# Binding a cullin neddylation domain, side chain by side chain

Our target is a cullin neddylation domain-containing protein from the rosids, and the sequence may cover just one domain of it. Against it we have a helical minibinder of 66 residues.

Here is the target: MRRIKIPLPPVDERKKASEDVDKDRRYETDAAIVRIIKGRRVLGYQQLVSECVQKLSLIFKPDIKEIKKRIKDLITREYLERDKENPTMFRYLA

And here is the starting design: PSAREIAEIKLAQFKKIMKKLREQGNEEAANQYRSAFILKFVSFILENFSDEELEEVGDKFMEALQ

A model of the two together, with the target as the first chain:
Amino acid sequence: MRRIKIPLPPVDERKKASEDVDKDRRYETDAAIVRIIKGRRVLGYQQLVSECVQKLSLIFKPDIKEIKKRIKDLITREYLERDKENPTMFRYLA
Amino acid sequence: PSAREIAEIKLAQFKKIMKKLREQGNEEAANQYRSAFILKFVSFILENFSDEELEEVGDKFMEALQ
Repeated sequence: MRRIKIPLPPVDERKKASEDVDKDRRYETDAAIVRIIKGRRVLGYQQLVSECVQKLSLIFKPDIKEIKKRIKDLITREYLERDKENPTMFRYLA
Repeated sequence: PSAREIAEIKLAQFKKIMKKLREQGNEEAANQYRSAFILKFVSFILENFSDEELEEVGDKFMEALQ
């Protein structure tokens, strides 16, 4: 009777799997931010972060530091900007 | 009291109220309270914590949301 061997996954495969999860979470976070600001058109920073937390908490454990990072990146990529008339607010850019 | 101590008190009270609402089966009230708390707590930690301080309080916040 031969024993069935199941090889342990290589370290590279475990690292790739972790990177894939991180990419999926970044995608979901970006999508949530864009969906929120697109629907609201103009929204305060704290409200944007709060709604992102609320939406993502149904899917995975959101990270507020990551949400802030994604908002900053999306501003740099011109998906949203600080509103000129009310600087506490952000505006969707098409 | 420090911003960290205030945050922990707020999270403890949130968990108590959520537990009571869920035990009563009042999901509408629980959802409304949860949403209102998230907005207030996010506002508080964004105003009072640096990015470096956010990691630990953020973890506790997310655990309380589960």

The site runs along a target helix from Y45 to S57, through a loop carrying K61 and P62, and into another helix with I64, K65 and K68. Keep in mind that every structure and outcome here is computed, and none is measured.

Each variant is built on the best design so far, our baseline, and only a variant that beats it is carried forward. Swapped residues always belong to the binder, and the partners they touch belong to the target.

## Helices 2 and 3 against the site

We begin with R34→V, E47→D and D51→L. R34 hydrogen-bonds to S57, E47 does the same with Q46, and D51 forms a salt bridge with K68. In terms of predicted binding, this is a large step backward. The variant can't be placed reliably on the target, perhaps partly because leucine offers K68 no charge.

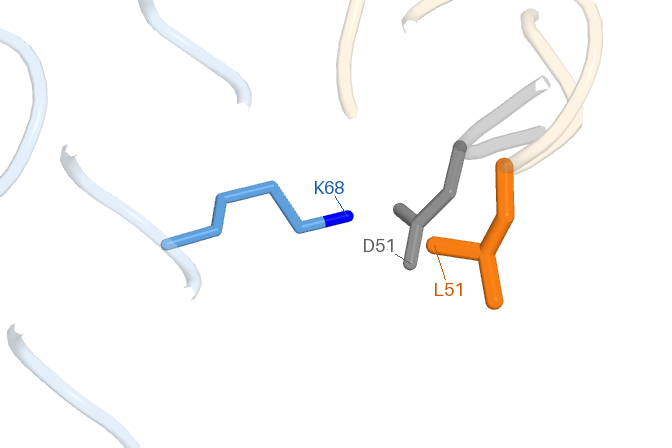
D51→L is overlaid on the baseline pose near K68, with the old side chain gray, the new one orange and target residues blue. Dashes in these pictures mark polar contacts in a single prediction; the text counts only contacts that most of the models share.

Now take V42→A and D51→N. V42 rests against V49 and S50, while D51 pairs with K68. With these swaps present, the binder's hold is expected to loosen sharply. No dependable complex emerges. Alanine probably leaves a hollow, and asparagine keeps aspartate's shape without its charge.

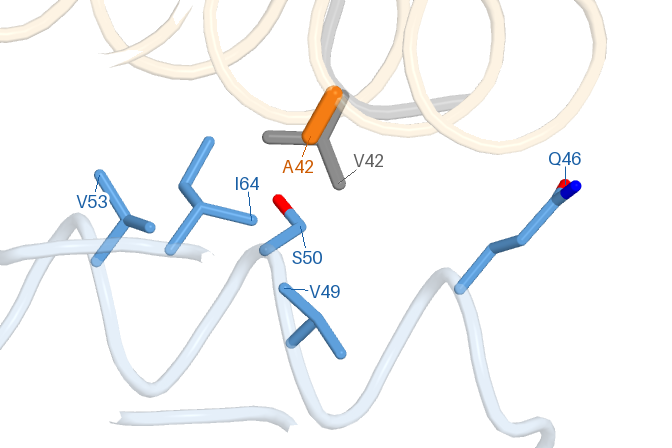
V42→A is overlaid on the baseline pose near target V49, S50 and V53.

Next come R34→E, L54→W and D59→W. R34 bonds to S57, L54 grazes I64 and K68, and D59 grazes K61. We examine modelled binding, and the result is a heavy loss. The binder's position is uncertain, and either the reversed charge or the bulky tryptophans could be responsible.

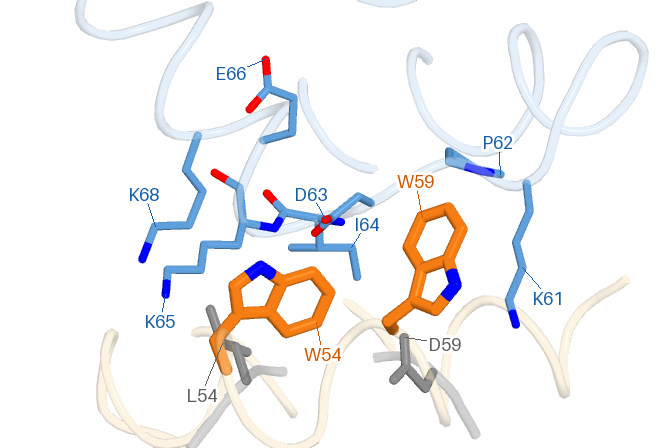
L54→W and D59→W are overlaid on the baseline pose near target K61, I64 and K68.

Consider I38→Y, D51→Q and E63→W. I38 lies against S50, V53 and Q54, D51 pairs with K68, and E63 has no regular partner. What these swaps do, basically, is greatly reduce predicted binding. Without a trustworthy structure, we can only suspect crowding by tyrosine and the missing charge at 51.

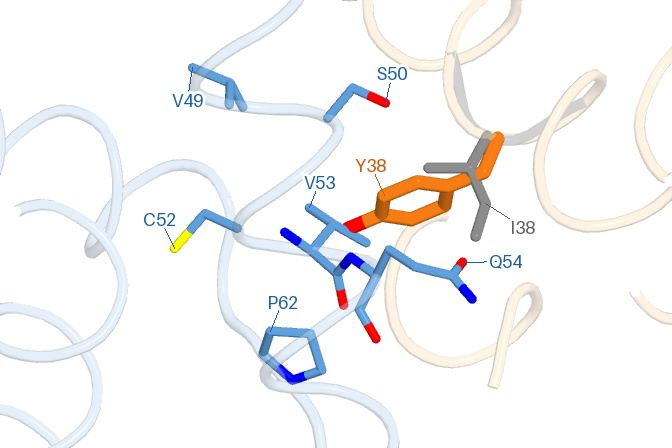
I38→Y is overlaid on the baseline pose near target S50, V53 and Q54.

## Around target V49, V53 and I64

We turn to L46→S, L54→W and F61→L. L46 nestles among Y45, Q46, V49 and K68, L54 brushes I64 and K68, and F61 covers V53 and I64. For computed binding, this is a major setback. No binding arrangement is convincing, plausibly because shrinking 46 and 61 removes nonpolar surface that the target would bury.

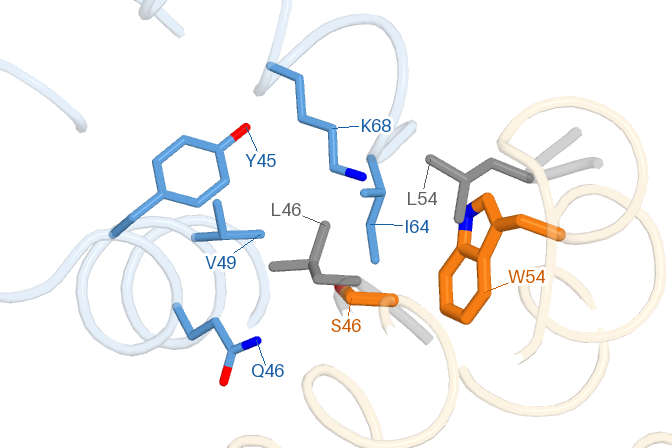
L46→S and L54→W appear with target Y45, V49, I64 and K68.

Then we have I45→V, F61→K and L65→M. I45 leans on I64, F61 covers V53 and I64, and L65 just reaches V53. Given these swaps, the hold is predicted to loosen. V45 now only skims I64, the new lysine finds no lasting partner, and M65 remains marginal, although binder L54 settles against I64. Thinner hydrophobic cover is the likely cost.

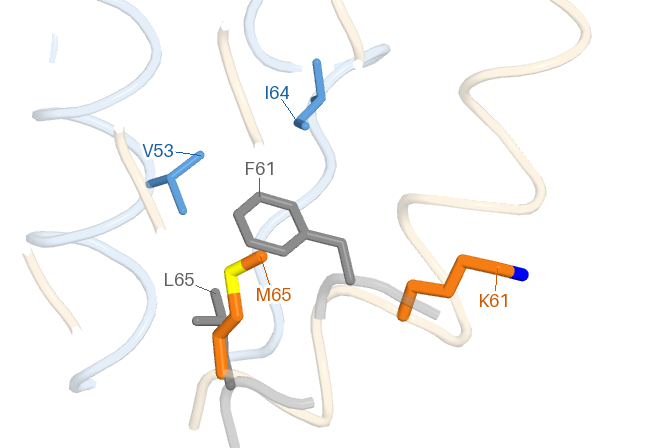
F61→K and L65→M appear with target V53 and I64.

Try S43→R, D59→S and F61→Y. S43 hydrogen-bonds to Q46, D59 grazes K61, and F61 sits on V53 and I64. When we check predicted binding, it falls far below the baseline. The complex is poorly defined. Arginine may be too long here, and tyrosine may push a hydroxyl into nonpolar surroundings.

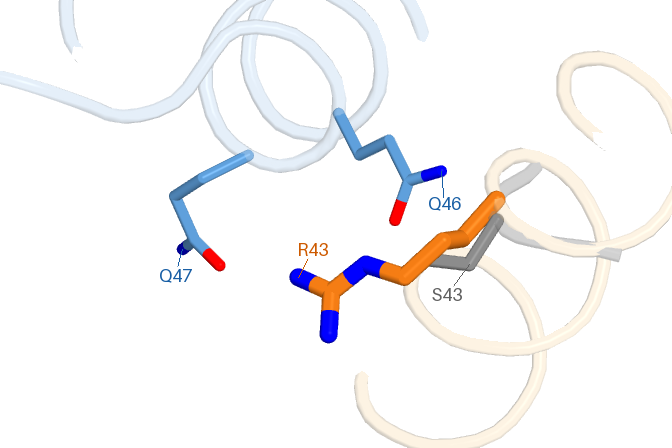
S43→R is overlaid on the baseline pose near target Q46 and Q47.

Here are V42→S, E47→N and D59→E. V42 contacts V49 and S50, E47 bonds to Q46, and D59 brushes K61. Their net effect is a steep drop in modelled binding. Again there is no reliable placement, but a small polar serine seems a poor match for target V49.

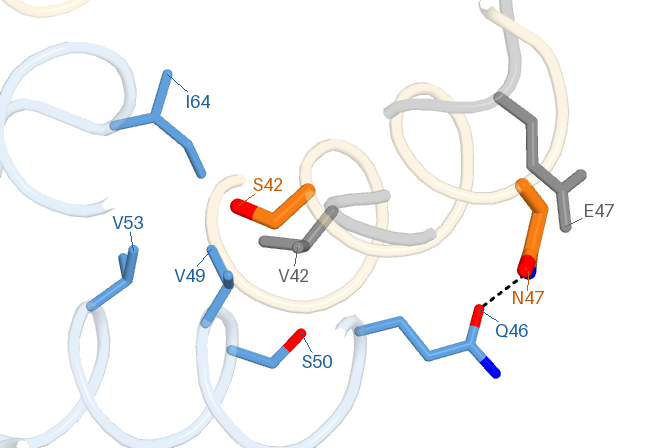
V42→S and E47→N appear with target Q46, V49 and S50.

## The target's glutamines and lysines

Now take L39→F and E55→D. L39 lies against Q47 and S50, with a backbone hydrogen bond to S50, while E55 has no stable contact. In terms of predicted binding, the pair is an improvement, and it becomes our baseline. F39 keeps both neighbors without the hydrogen bond, and D55 forms a salt bridge with K65. The shorter acid may position its charge better, though either swap could contribute.

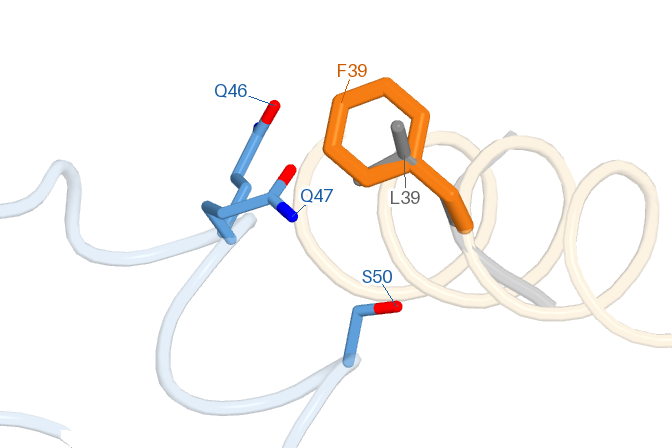
L39→F appears with target Q46, Q47 and S50.

Next come E8→D, E47→D and E63→N. Of these glutamates, only E47 engages the target, through Q46. Provided these swaps are present, the hold is expected to tighten, so we keep all three. D8, on helix 1, makes no lasting contact, D47 preserves the bond to Q46, and N63 gains a hydrogen bond to K61, a plausible source of the gain.

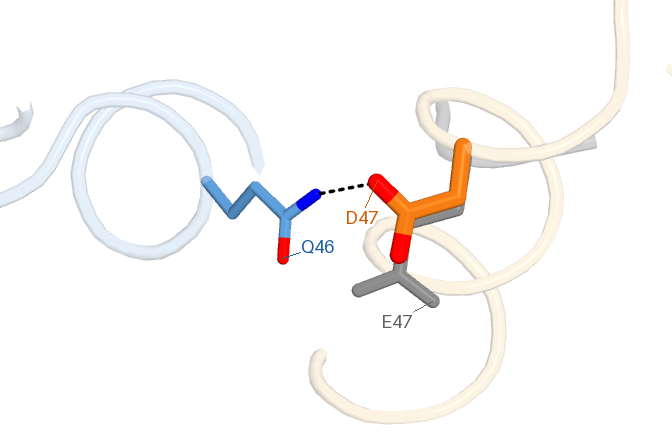
E47→D appears with target Q46.

Consider D47→F, D51→Y and D55→E. These aspartates engage Q46, K68 and K65, respectively. We examine computed binding and find a large loss. F47 has no steady partner, Y51 rests on K65, and E55 hardly reaches it. Binder S43 also loses its bond to Q46. New packing of F39 on Q46 and L54 on K68 apparently can't replace those polar links.

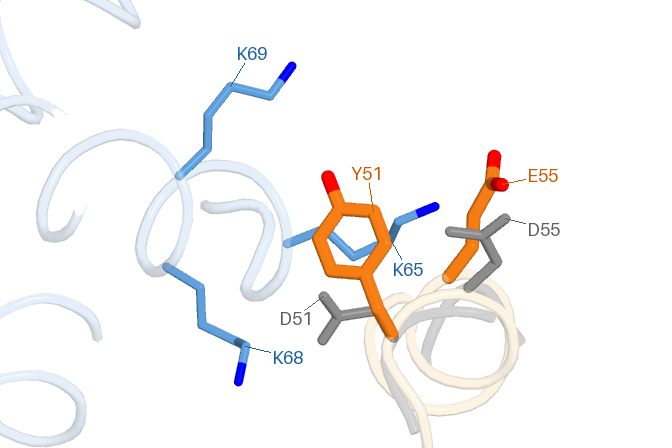
D51→Y and D55→E appear with target K65, K68 and K69.

Then we have K19→R, F39→Q and S43→A. K19 has no regular partner, F39 lies on Q47 and S50, and S43 bonds to Q46. What these swaps do, basically, is boost predicted binding, and all three join the baseline. Q39 hydrogen-bonds to Q47, A43 only brushes Q46, and R19 stays unengaged. An amide may suit this polar edge, and serine's bond looks dispensable.

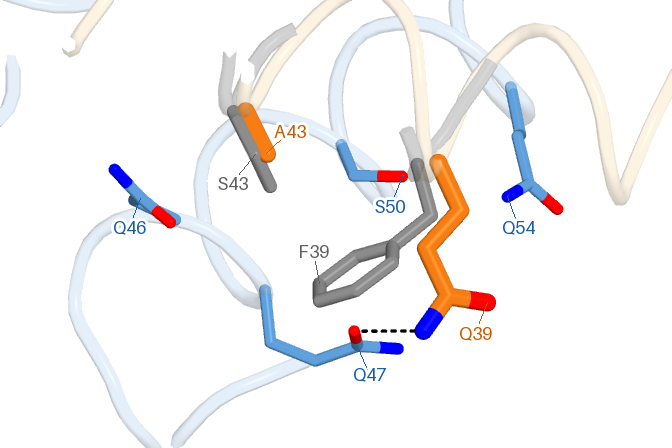
F39→Q and S43→A appear with target Q46, Q47 and S50.

Try D51→R, F61→Y and Q66→W. D51 pairs with K68, F61 covers V53 and I64, and Q66, at the binder's tip, grazes K61. For modelled binding, this is a long step backward. We get no credible complex. Repulsion between arginine and the target's lysines is one suspect, and tyrosine's hydroxyl is another.

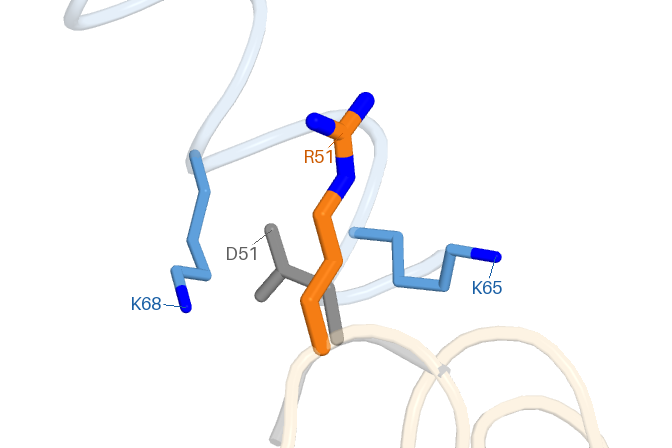
D51→R is overlaid on the baseline pose near target K65 and K68.

Here are S35→Y, Q39→H and D55→Y. S35 hydrogen-bonds to Q54, Q39 to Q47, and D55 pairs with K65. With these in place, the predicted hold slackens considerably. Y35 lies against Q54 with a backbone hydrogen bond, and H39 still bonds to Q47. But Y55 scarcely meets K65, and binder F61 comes off V53, so those losses are the likelier causes.

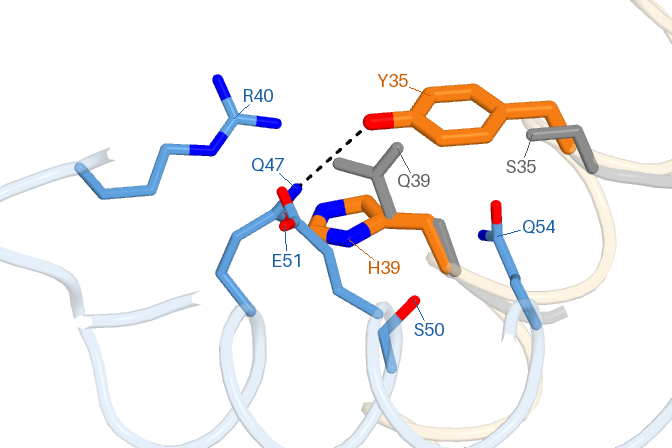
Q39→H and S35→Y appear with target Q47, S50 and Q54.

## The target loop and its neighboring helices

We turn to Q39→K, M62→I and N63→E. Q39 bonds to Q47, M62 spans V53, K61, P62 and I64, and N63 bonds to K61. Looking at computed binding, we find a severe loss. Both hydrogen bonds go, as does binder D59's salt bridge to K61, present in the baseline, although I38 picks up S50. I62 holds only K61 and P62, suggesting that methionine's reach matters alongside the polar contacts.

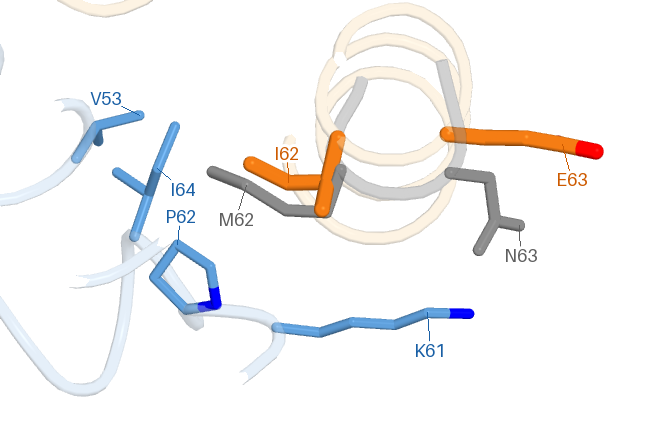
M62→I and N63→E appear with target V53, K61, P62 and I64.

Now take F61→I and M62→L. Both old residues touch V53 and I64, and M62 also meets K61 and P62. In essence, these swaps cut predicted binding sharply. I61 disengages and L62 lies on D63 and I64. Binder V42, D51 and D59 gain packing on V53, K65 and K61, respectively, but that seems a poor substitute for the two longer side chains.

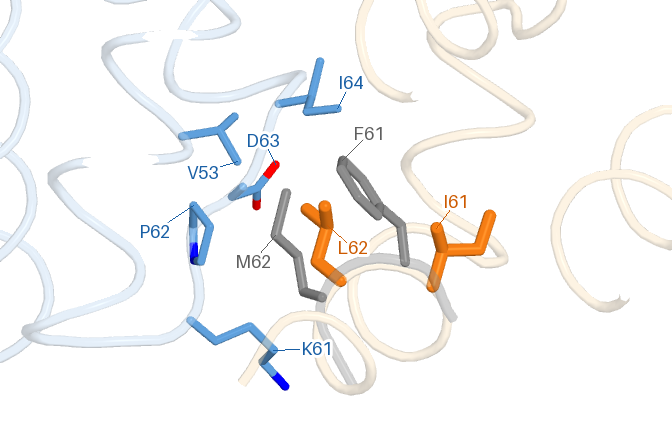
M62→L and F61→I appear with target V53, D63 and I64.

Consider R34→N, I38→V and L46→P. R34 bonds to S57, I38 lies on V53 and Q54, and L46 sits among Y45, Q46, V49 and K68. In terms of expected binding, this is a big retreat from the baseline. No placement is reliable. Proline lacks the backbone hydrogen a helix needs, so it may distort helix 2 as well as remove packing.

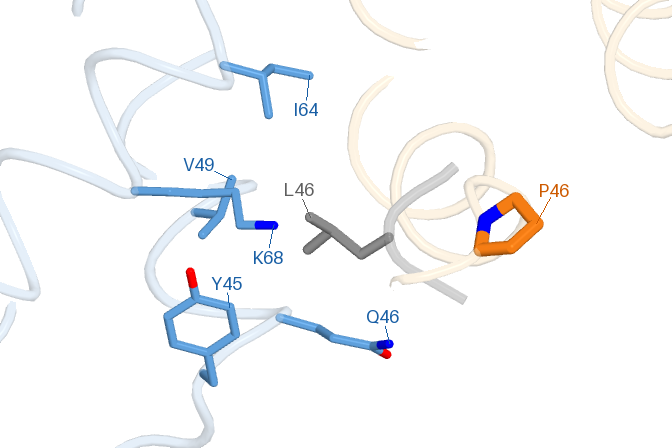
L46→P is overlaid on the baseline pose near target Y45, Q46, V49 and K68.

## The whole interface

Our best design carries E8→D, K19→R, L39→Q, S43→A, E47→D, E55→D and E63→N. It is predicted to bind far better than the start, and its interface is modelled with confidence.

Here is its sequence: PSAREIADIKLAQFKKIMRKLREQGNEEAANQYRSAFIQKFVAFILDNFSDEELDEVGDKFMNALQ

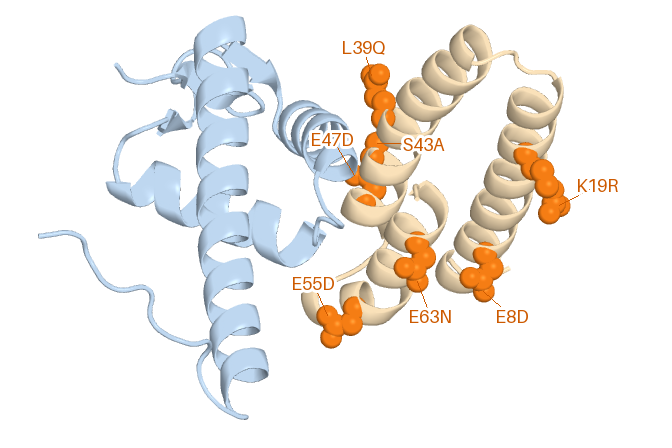
The final complex shows the target in pale blue and the binder in pale orange, with side chains changed from the start as orange spheres.

So what does this target want? The swaps always come in groups, so each position's role is an inference. The predictions favor a hydrophobic center of binder I38, V42, I45, L46, F61 and M62 over target V49, V53 and I64, with a plain aromatic ring at 61 and a long, flexible side chain at 62.

Around that center, they favor aspartates at binder 51, 55 and 59, facing target K68, K65 and K61. They also favor hydrogen-bonding side chains at the rim, where binder R34, S35, Q39, D47 and N63 meet target S57, Q54, Q47, Q46 and K61, respectively.

And they argue against shrinking the central side chains or making them polar, against giving up the acids opposite the lysines, and probably against putting proline in helix 2.